The target was a DinB-like domain-containing protein from an unclassified Candidatus Eisenbacteria organism, and the sequence used may represent a single domain of it.

Target sequence: MTESERLAEELDKALNGGAWHGPSWREALEGVSRQAALGRPIPEAHSIAEIVLHATTWHDVVRRRLEGETPQVPDAEDWPPADLPEDDVWSAVLGRLFESGRALCETVRRFPAERLLEQRPRVDDTWFALISGELQHVLYHAGQIAVLKKSTGRV

Starting binder, a 63-residue minibinder: MSNYYFDNPDMEMGFLALAALPYEAGRMSREKFEEILSEARERDPESKMINRFVDLLEELFLS

Folding the sequences together gives this model.
């Protein structure tokens, strides 16, 4: 198993489960209604829906960077507004989250392991740092969602 | 997300949430968890967002 395959496996566990500690995104989002996802128990903070859209953006951005693109992320795309007028829209948003996560995992898995410690073009960072940073990003947002979900259970 | 994607209040809330889960599971002492929450308030005592999130964690896990 290459180091790229190990990183992809950890990312997949963070999204889909199979780790002994903390909930995956699938577990954290299980049973979260559209109404709960749009809720703002902390008015100044992002909702679950906004975090899901944000994570989807970063799945795609990191995947595209690994594939040789140089996408820029303006502020409006970093945190897209959560426009969820119907439950089918929420279901589609969740579908897109996990499909973008799957695509990212596949791209990480096939990334040449011998390139992981190479400097990325035009940034002071390695490909390993990009992937491991994305894994940390996924993990701490899963925690955030899990707490926000618990708060909706009190209403 | 900024170029560093770790430099925002959502990241701080995420790490605080990740501390609460080991505490709930019995892998962290109450004293250590309370210290983590206290340090978060001290880093930006004027932040309504962080203070309200810490209030929520105290309510969910320490009440």
């Amino acid at each position: 198993m290459t180091e790229s395959e190990r990183l992809a496996e950890e990312l997949d566990k963070a999204l889909n489960g199979g780790a002994w500690h903390g909930p995956s995104w699938r577990e954290a989002l299980e049973g979260v209604s559209r109404q709960a996802a749009l809720g703002r128990p902390i008015p100044e903070a992002h909702s679950i829906a906004e975090i899901v859209l944000h994570a989807t953006t970063w799945h795609d951005v990191v995947r595209r960077r690994l594939e040789g693109e140089t996408p820029q992320v303006p502020d409006a795309e970093d945190w897209p507004p959560a426009d969820l007028p119907e439950d089918d829209v929420w279901s589609a948003v969740l579908g897109r989250l996990f499909e973008s996560g799957r695509a990212l995992c596949e791209t990480v898995r096939r990334f040449p392991a011998e390139r992981l410690l190479e400097q990325r073009p035009r940034v002071d960072d390695t490909w390993f740092a990009l992937i491991s940073g994305e894994l940390q990003h996924v993990l701490y947002h899963a925690g955030q969602i899990a707490v926000l979900k618990k708060s909706t259970g009190r209403v | 997300m900024s170029n560093y994607y770790f430099d925002n209040p959502d990241m701080e809330m995420g790490f605080l949430a990740l501390a609460a889960l080991p505490y709930e599971a019995g892998r962290m002492s109450r004293e250590k968890f309370e210290e983590i929450l206290s340090e978060a308030r001290e880093r930006d005592p004027e932040s309504k967002m962080i203070n309200r999130f810490v209030d929520l964690l105290e309510e969910l896990f320490l009440s």

The site centred on a helical stretch of the target from L139 to S151, which presented Y140, G143, Q144, V147 and K150. Around it, target loops contributed W20 to P23, P41 to H46, W79 and R154. The binder met this surface mainly with helices 1 and 3. All structures and outcomes here were computed rather than measured, with effects on binding estimated from models of the complex.

## Mutant 1

F15Y+A17L+F61S gave a much lower predicted affinity than the starting design. In binder helix 1, F15 had rested on target Y140 and A17 on G143 and V147, while F61 in helix 3 had lain against target K150. The mutant could not be placed reliably, so its contacts were unknown. Leucine may have been too large for the close approach to the target's glycine, but that replacement was not tested alone.

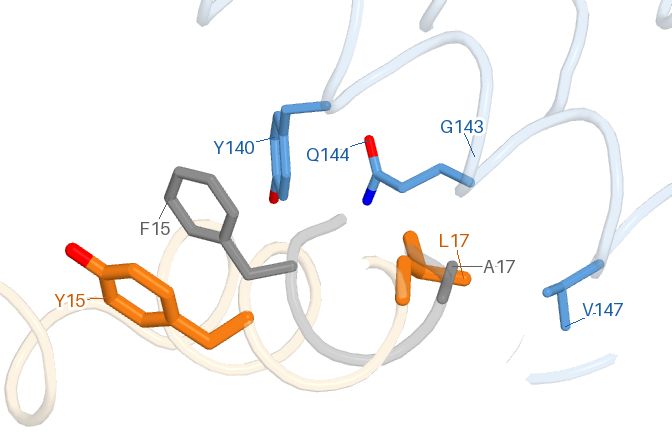
Binder replacements A17L and F15Y near target Y140, G143, Q144 and V147, with old side chains gray, new ones orange and target residues blue. Dashes in these pictures mark polar contacts in a single prediction; the text goes by what most predictions agree on, which may be fewer bonds.

## Mutant 2

With L56K+E59Y in helix 3, predicted affinity fell far below that of the start, still the running best. Binder L56 had covered target V147 and S151, whereas lysine left V147 and lay against P41, I42 and S151. Tyrosine gave up E59's salt bridge and backbone hydrogen bond to target R154, and binder R52 lost target I42. A charge beside the hydrophobic I42 and V147 patch was a plausible cost.

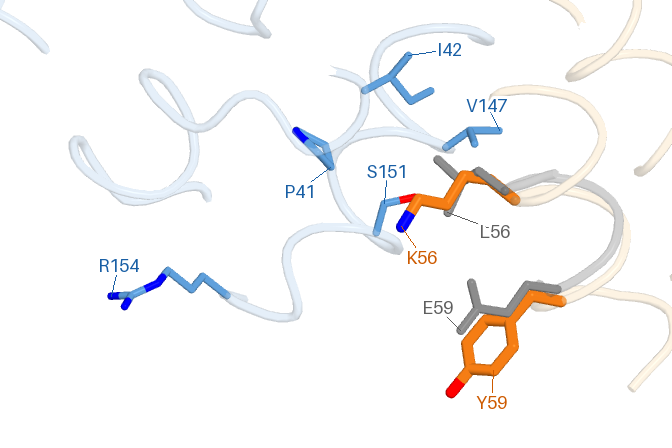
Binder L56K and E59Y with target P41, I42, V147, S151 and R154.

## Mutant 3

E59Y+L60Y, near the end of helix 3, lowered predicted affinity and was not kept. Binder Y59 touched target R154 but could not form the salt bridge. Y60 retained the leucine's partners, target K150 and R154, and added hydrogen bonds to the backbone of K150 and S151. Meanwhile, binder L18 lost target G143, so the added bulk may have disturbed the fit further along the site.

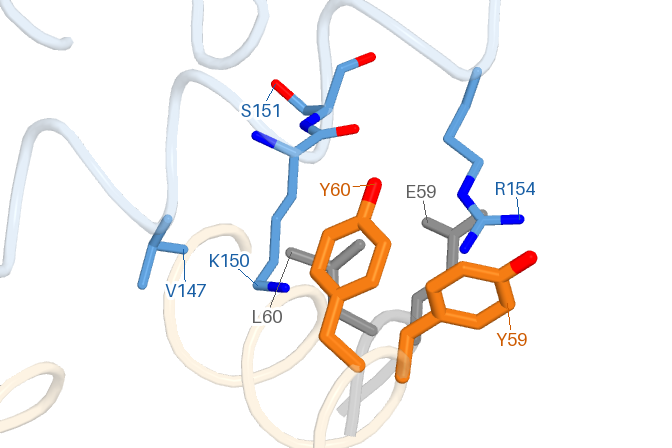
Binder L60Y and E59Y beside target V147, K150, S151 and R154.

## Mutant 4

The helix 1 pair L18E+L21W also had lower predicted affinity than the start. Binder W21 reached beyond the leucine's partner, target P23, to G22, A146 and K150. E18 stayed on target Y140 and hydrogen-bonded to its backbone, but lost G143. Partly burying a carboxylate may have cost more than the larger ring returned, although the tryptophan could itself have fitted poorly.

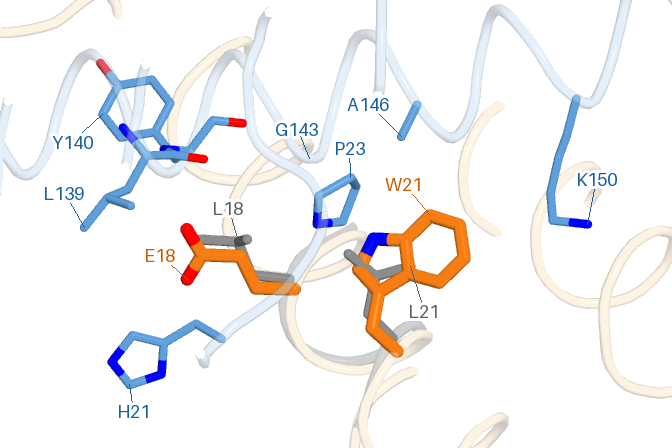
Binder L21W and L18E among target P23, Y140, G143, A146 and K150.

## Mutant 5

S2G+E59K left predicted affinity about the same, and the start remained the running best. Binder position 2, in the opening loop, had no persistent partner either way. K59 lost the glutamate's interactions with target R154, and binder L60 also came away from that arginine. Tolerance of a charge reversal suggested that this salt bridge contributed little.

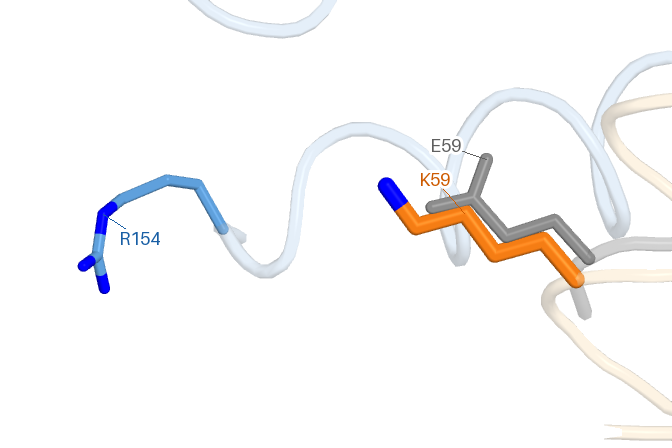
Binder E59K and target R154.

## Mutant 6

Predicted affinity dropped sharply with D10E+M11D+L60F, which was discarded. In helix 1, binder D10 had hydrogen-bonded to target H46 and Q144 while resting on W79, and M11 had lain on target Y140. L60 had contacted target K150 and R154. No dependable arrangement emerged for the mutant. Lengthening one acid and adding another next door could have upset the polar site, but the phenylalanine was also suspect.

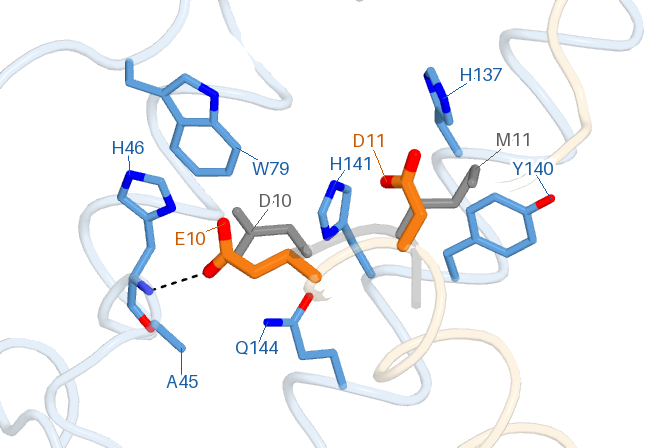
Binder D10E and M11D near target H46, W79, Y140 and Q144.

## Mutant 7

K48D+M49R+L60F, all in helix 3, likewise put predicted affinity far below the running best. Binder K48 and M49 had both leaned on target E44, with M49 also reaching A45. Aspartate would be expected to repel that glutamate, although the modelled complex was too uncertain to show it. L60F again came with other replacements, leaving its own effect unresolved.

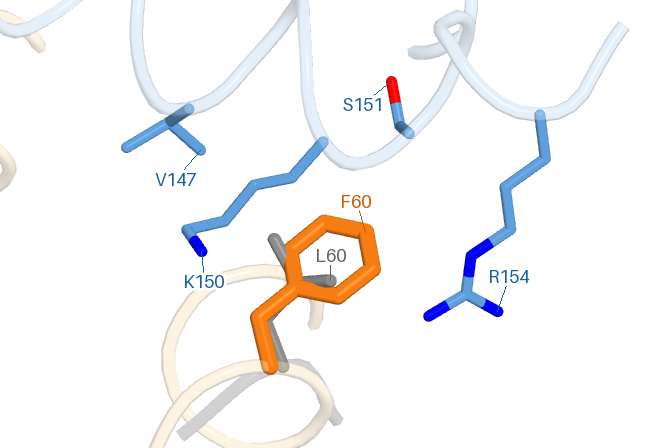
Binder L60F with target V147, K150, S151 and R154.

## Mutant 8

For A17M+F53M+L60R, predicted affinity was much lower than at the start. Binder A17 and F53 had converged on target V147 from helices 1 and 3, with F53 also covering I42, and L60 had sat by target K150 and R154. Without a trustworthy model, crowding at 17, loss of the ring at 53 and charge repulsion at 60 all remained possible causes.

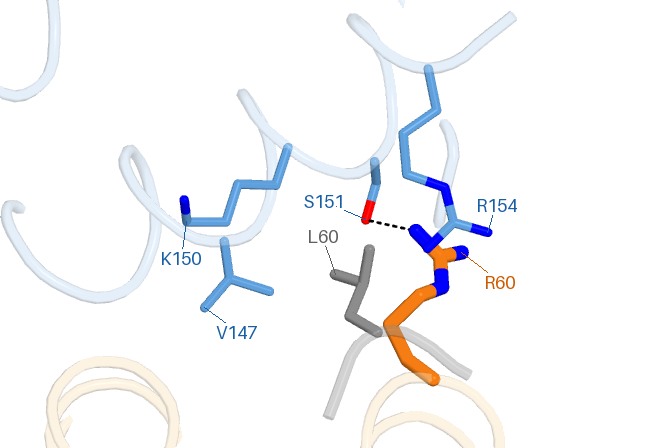
Binder L60R beside target V147, K150, S151 and R154.

## Mutant 9

M1W+M13A+F15K reduced predicted affinity, so the start stayed in place. At the binder's N terminus, tryptophan found target G133, where methionine had had no regular partner. In helix 1, however, A13 lost M13's contact with target A45 and only grazed Q144, while K15 merely brushed target Y140, against which F15 had packed. The peripheral gain apparently did not offset thinner packing along the helix.

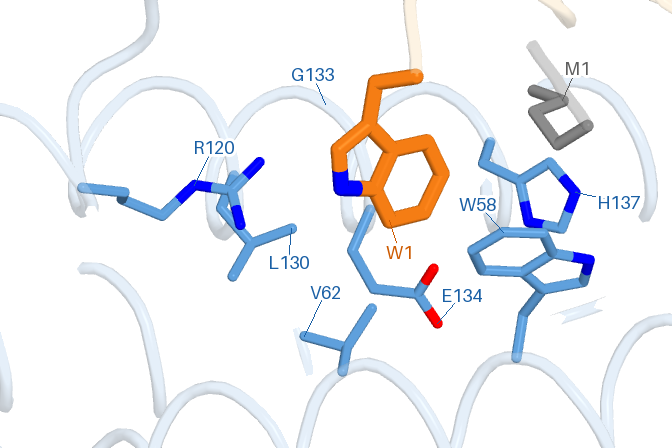
Binder M1W near target W58, L130, G133 and H137, with the old binder laid onto the new pose.

## Mutant 10

M13Q+L18N+M49V raised predicted affinity and became the running best. In helix 1, binder Q13 exchanged methionine's contact with target A45 for packing and a hydrogen bond with Q144, already a partner of binder D10. N18 only skimmed target L139, Y140 and G143, and binder F15 lost its hold on Y140. In helix 3, V49 preserved the contacts with target E44 and A45. Extending the polar network around Q144 was an attractive explanation, though no mutant isolated it.

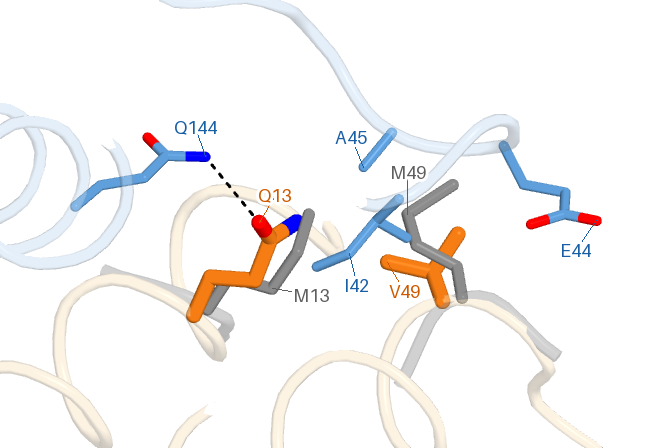
Binder M49V and M13Q with target I42, E44, A45 and Q144.

## Mutant 11

On this new background, R27F+L56R+L57F produced a much lower predicted affinity and was dropped. Binder loop residue R27 had lightly touched target H21, while L56 and L57 in helix 3 had covered target V147. The mutant's placement was unreliable. As with lysine earlier, a positive charge at 56 may have suited this nonpolar patch poorly, and phenylalanine at 57 may have crowded it.

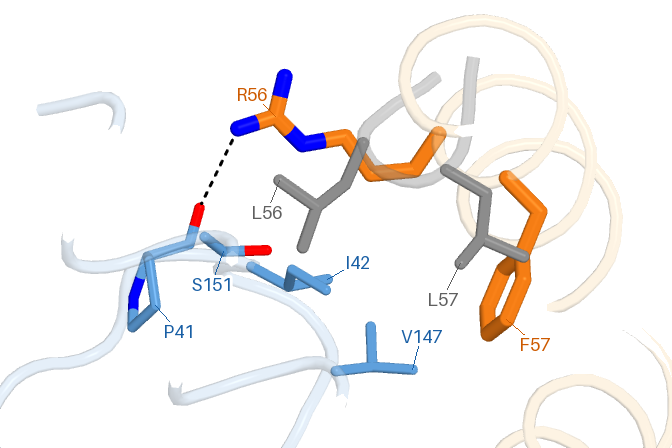
Binder L56R and L57F near target P41, I42, V147 and S151.

## Mutant 12

Predicted affinity was higher with M11Q+P22S, and both helix 1 replacements were carried forward. Binder Q11 lay on target Y140 as methionine had, and binder position 22 made no lasting contact before or after. Elsewhere, binder F61 gained target V147 and V49 lost target A45. These shifts did not clearly explain the gain. Proline interrupts helical hydrogen bonding, so its removal might have helped helix 1 settle.

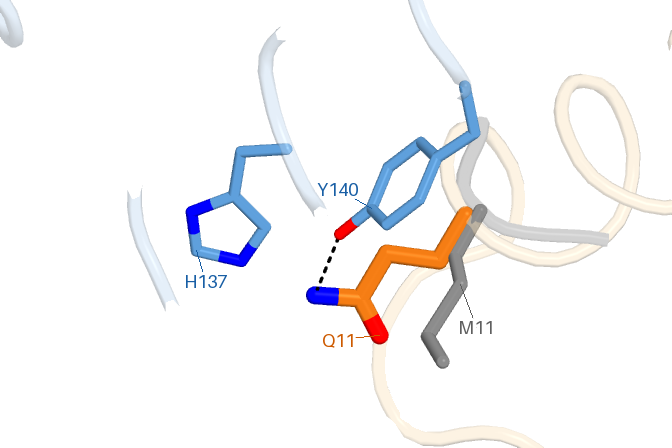
Binder M11Q beside target H137 and Y140.

## Mutant 13

D10E+Q11E+N18M, all in helix 1, came out lower in predicted affinity than the new running best. Binder E10 still hydrogen-bonded to target H46 and Q144 but no longer packed against H46, and E11 stayed on target Y140. N18 had by now formed a hydrogen bond to the backbone of target L139, which methionine replaced with glancing contacts. Helix 3 gained some packing, although F61 lost target V147. A less exact polar fit may have been responsible.

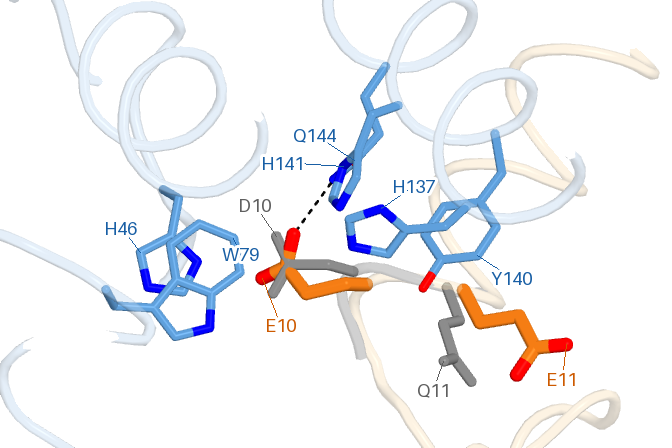
Binder D10E and Q11E among target H46, W79, Y140 and Q144.

## Mutant 14

N18D+F53M lowered predicted affinity and was set aside. Binder D18 lost the bond to the target L139 backbone, consistent with aspartate lacking asparagine's amide donor. M53 still reached target I42 and V147, but neighbouring contacts rearranged, with binder R52 leaving I42, L56 gaining it and F61 leaving V147. Either the acid at 18 or the loss of a rigid ring at 53 could have accounted for the decline.

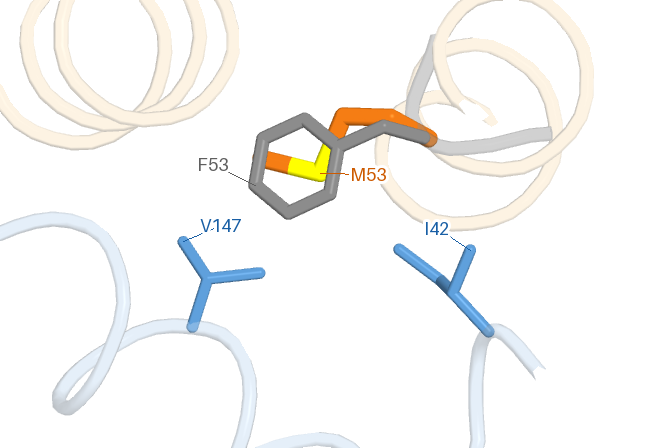
Binder F53M against target I42 and V147.

## Mutant 15

Relative to the running best, N3D+K48D+V49R had lower predicted affinity. Binder loop position 3 remained without a stable partner. In helix 3, R49 kept valine's contact with target E44 and added A45, but D48 put a negative charge close to E44, where lysine had packed. That repulsion was the simplest reading, and it would also fit mutant 7.

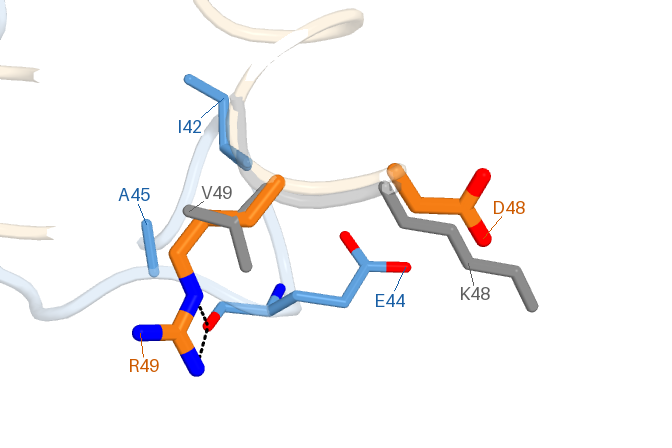
Binder V49R and K48D near target I42, E44 and A45.

## Mutant 16

L21V+F53L brought a large fall in predicted affinity and was rejected. Binder V21 still touched target P23, while L53 kept target I42 but lost V147. Despite some new contacts elsewhere, binder D10 lost its hydrogen bonds to target H46 and Q144. Smaller side chains on both helices may have reseated the binder enough to break that distant polar site.

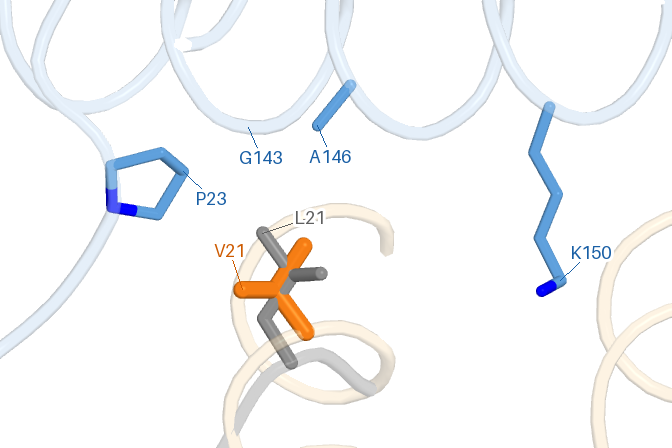
Binder L21V with target P23, G143, A146 and K150.

## Mutant 17

Predicted affinity was essentially unchanged by R27Q+L60I, and the running best was retained. Binder Q27 lost the loop's contact with target H21. I60 held on to target K150 and traded R154 for S151. Both the H21 and R154 contacts therefore looked dispensable, at least with a similarly sized aliphatic residue at 60.

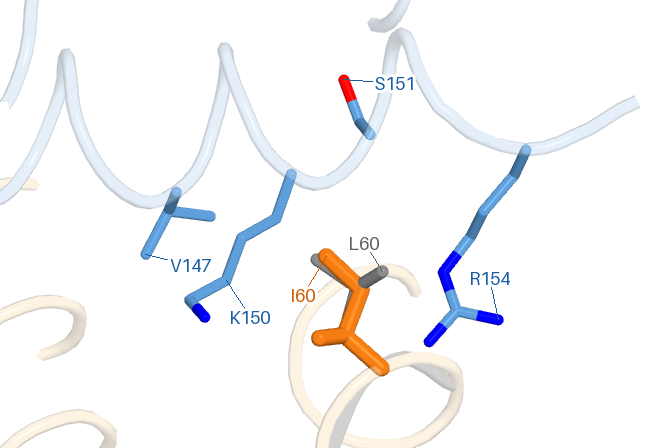
Binder L60I beside target V147, K150, S151 and R154.

## Mutant 18

D10L+F61E left predicted affinity far lower than that of the running best. Binder D10 had bonded to target H46 and Q144, and F61 had covered target V147 and K150. The mutant yielded no credible binding geometry. Leucine cannot make those hydrogen bonds and glutamate is a poor partner for valine, so either end of the interface could have suffered.

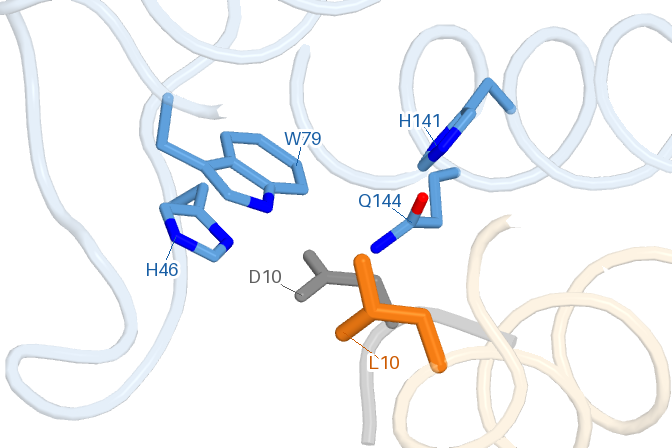
Binder D10L near target H46, W79, H141 and Q144.

## The final design

The overall best was mutant 12, which carried M11Q+M13Q+L18N+P22S+M49V relative to the start. Its predicted affinity was much higher than the starting design's, and its interface was modelled with confidence.

Final sequence: MSNYYFDNPDQEQGFLANAALSYEAGRMSREKFEEILSEARERDPESKVINRFVDLLEELFLS

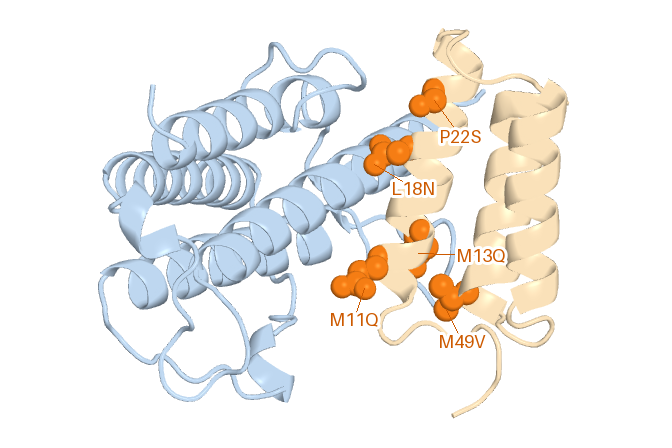
The whole final complex, with the target pale blue, the binder pale orange and side chains that differ from the start as orange spheres.

## What this target wanted

On binder helix 1, the predictions favored a polar group of side chains: aspartate at 10 for target H46 and Q144, glutamine at 13 for Q144, and asparagine at 18 for the L139 backbone. Alongside them, binder Q11 lay on target Y140, a small A17 faced G143 and V147, and L21 met P23, with serine replacing proline at binder position 22.

On helix 3, they favored hydrophobic cover for target I42, V147, K150 and S151, supplied by binder F53, L56, L57 and F61, with leucine or isoleucine at 60. Binder K48 and V49 sat against target E44, while contacts with target R154 and H21 appeared optional.

The predictions disfavored designs with acids at binder positions 11, 18, 48 or 61, positive charge at 56, bulk at 17, aromatic rings at 60, or the tested substitutes for D10 and F53. Because every mutant combined replacements, these preferences were inferences about individual positions, most persuasive where several mutants agreed.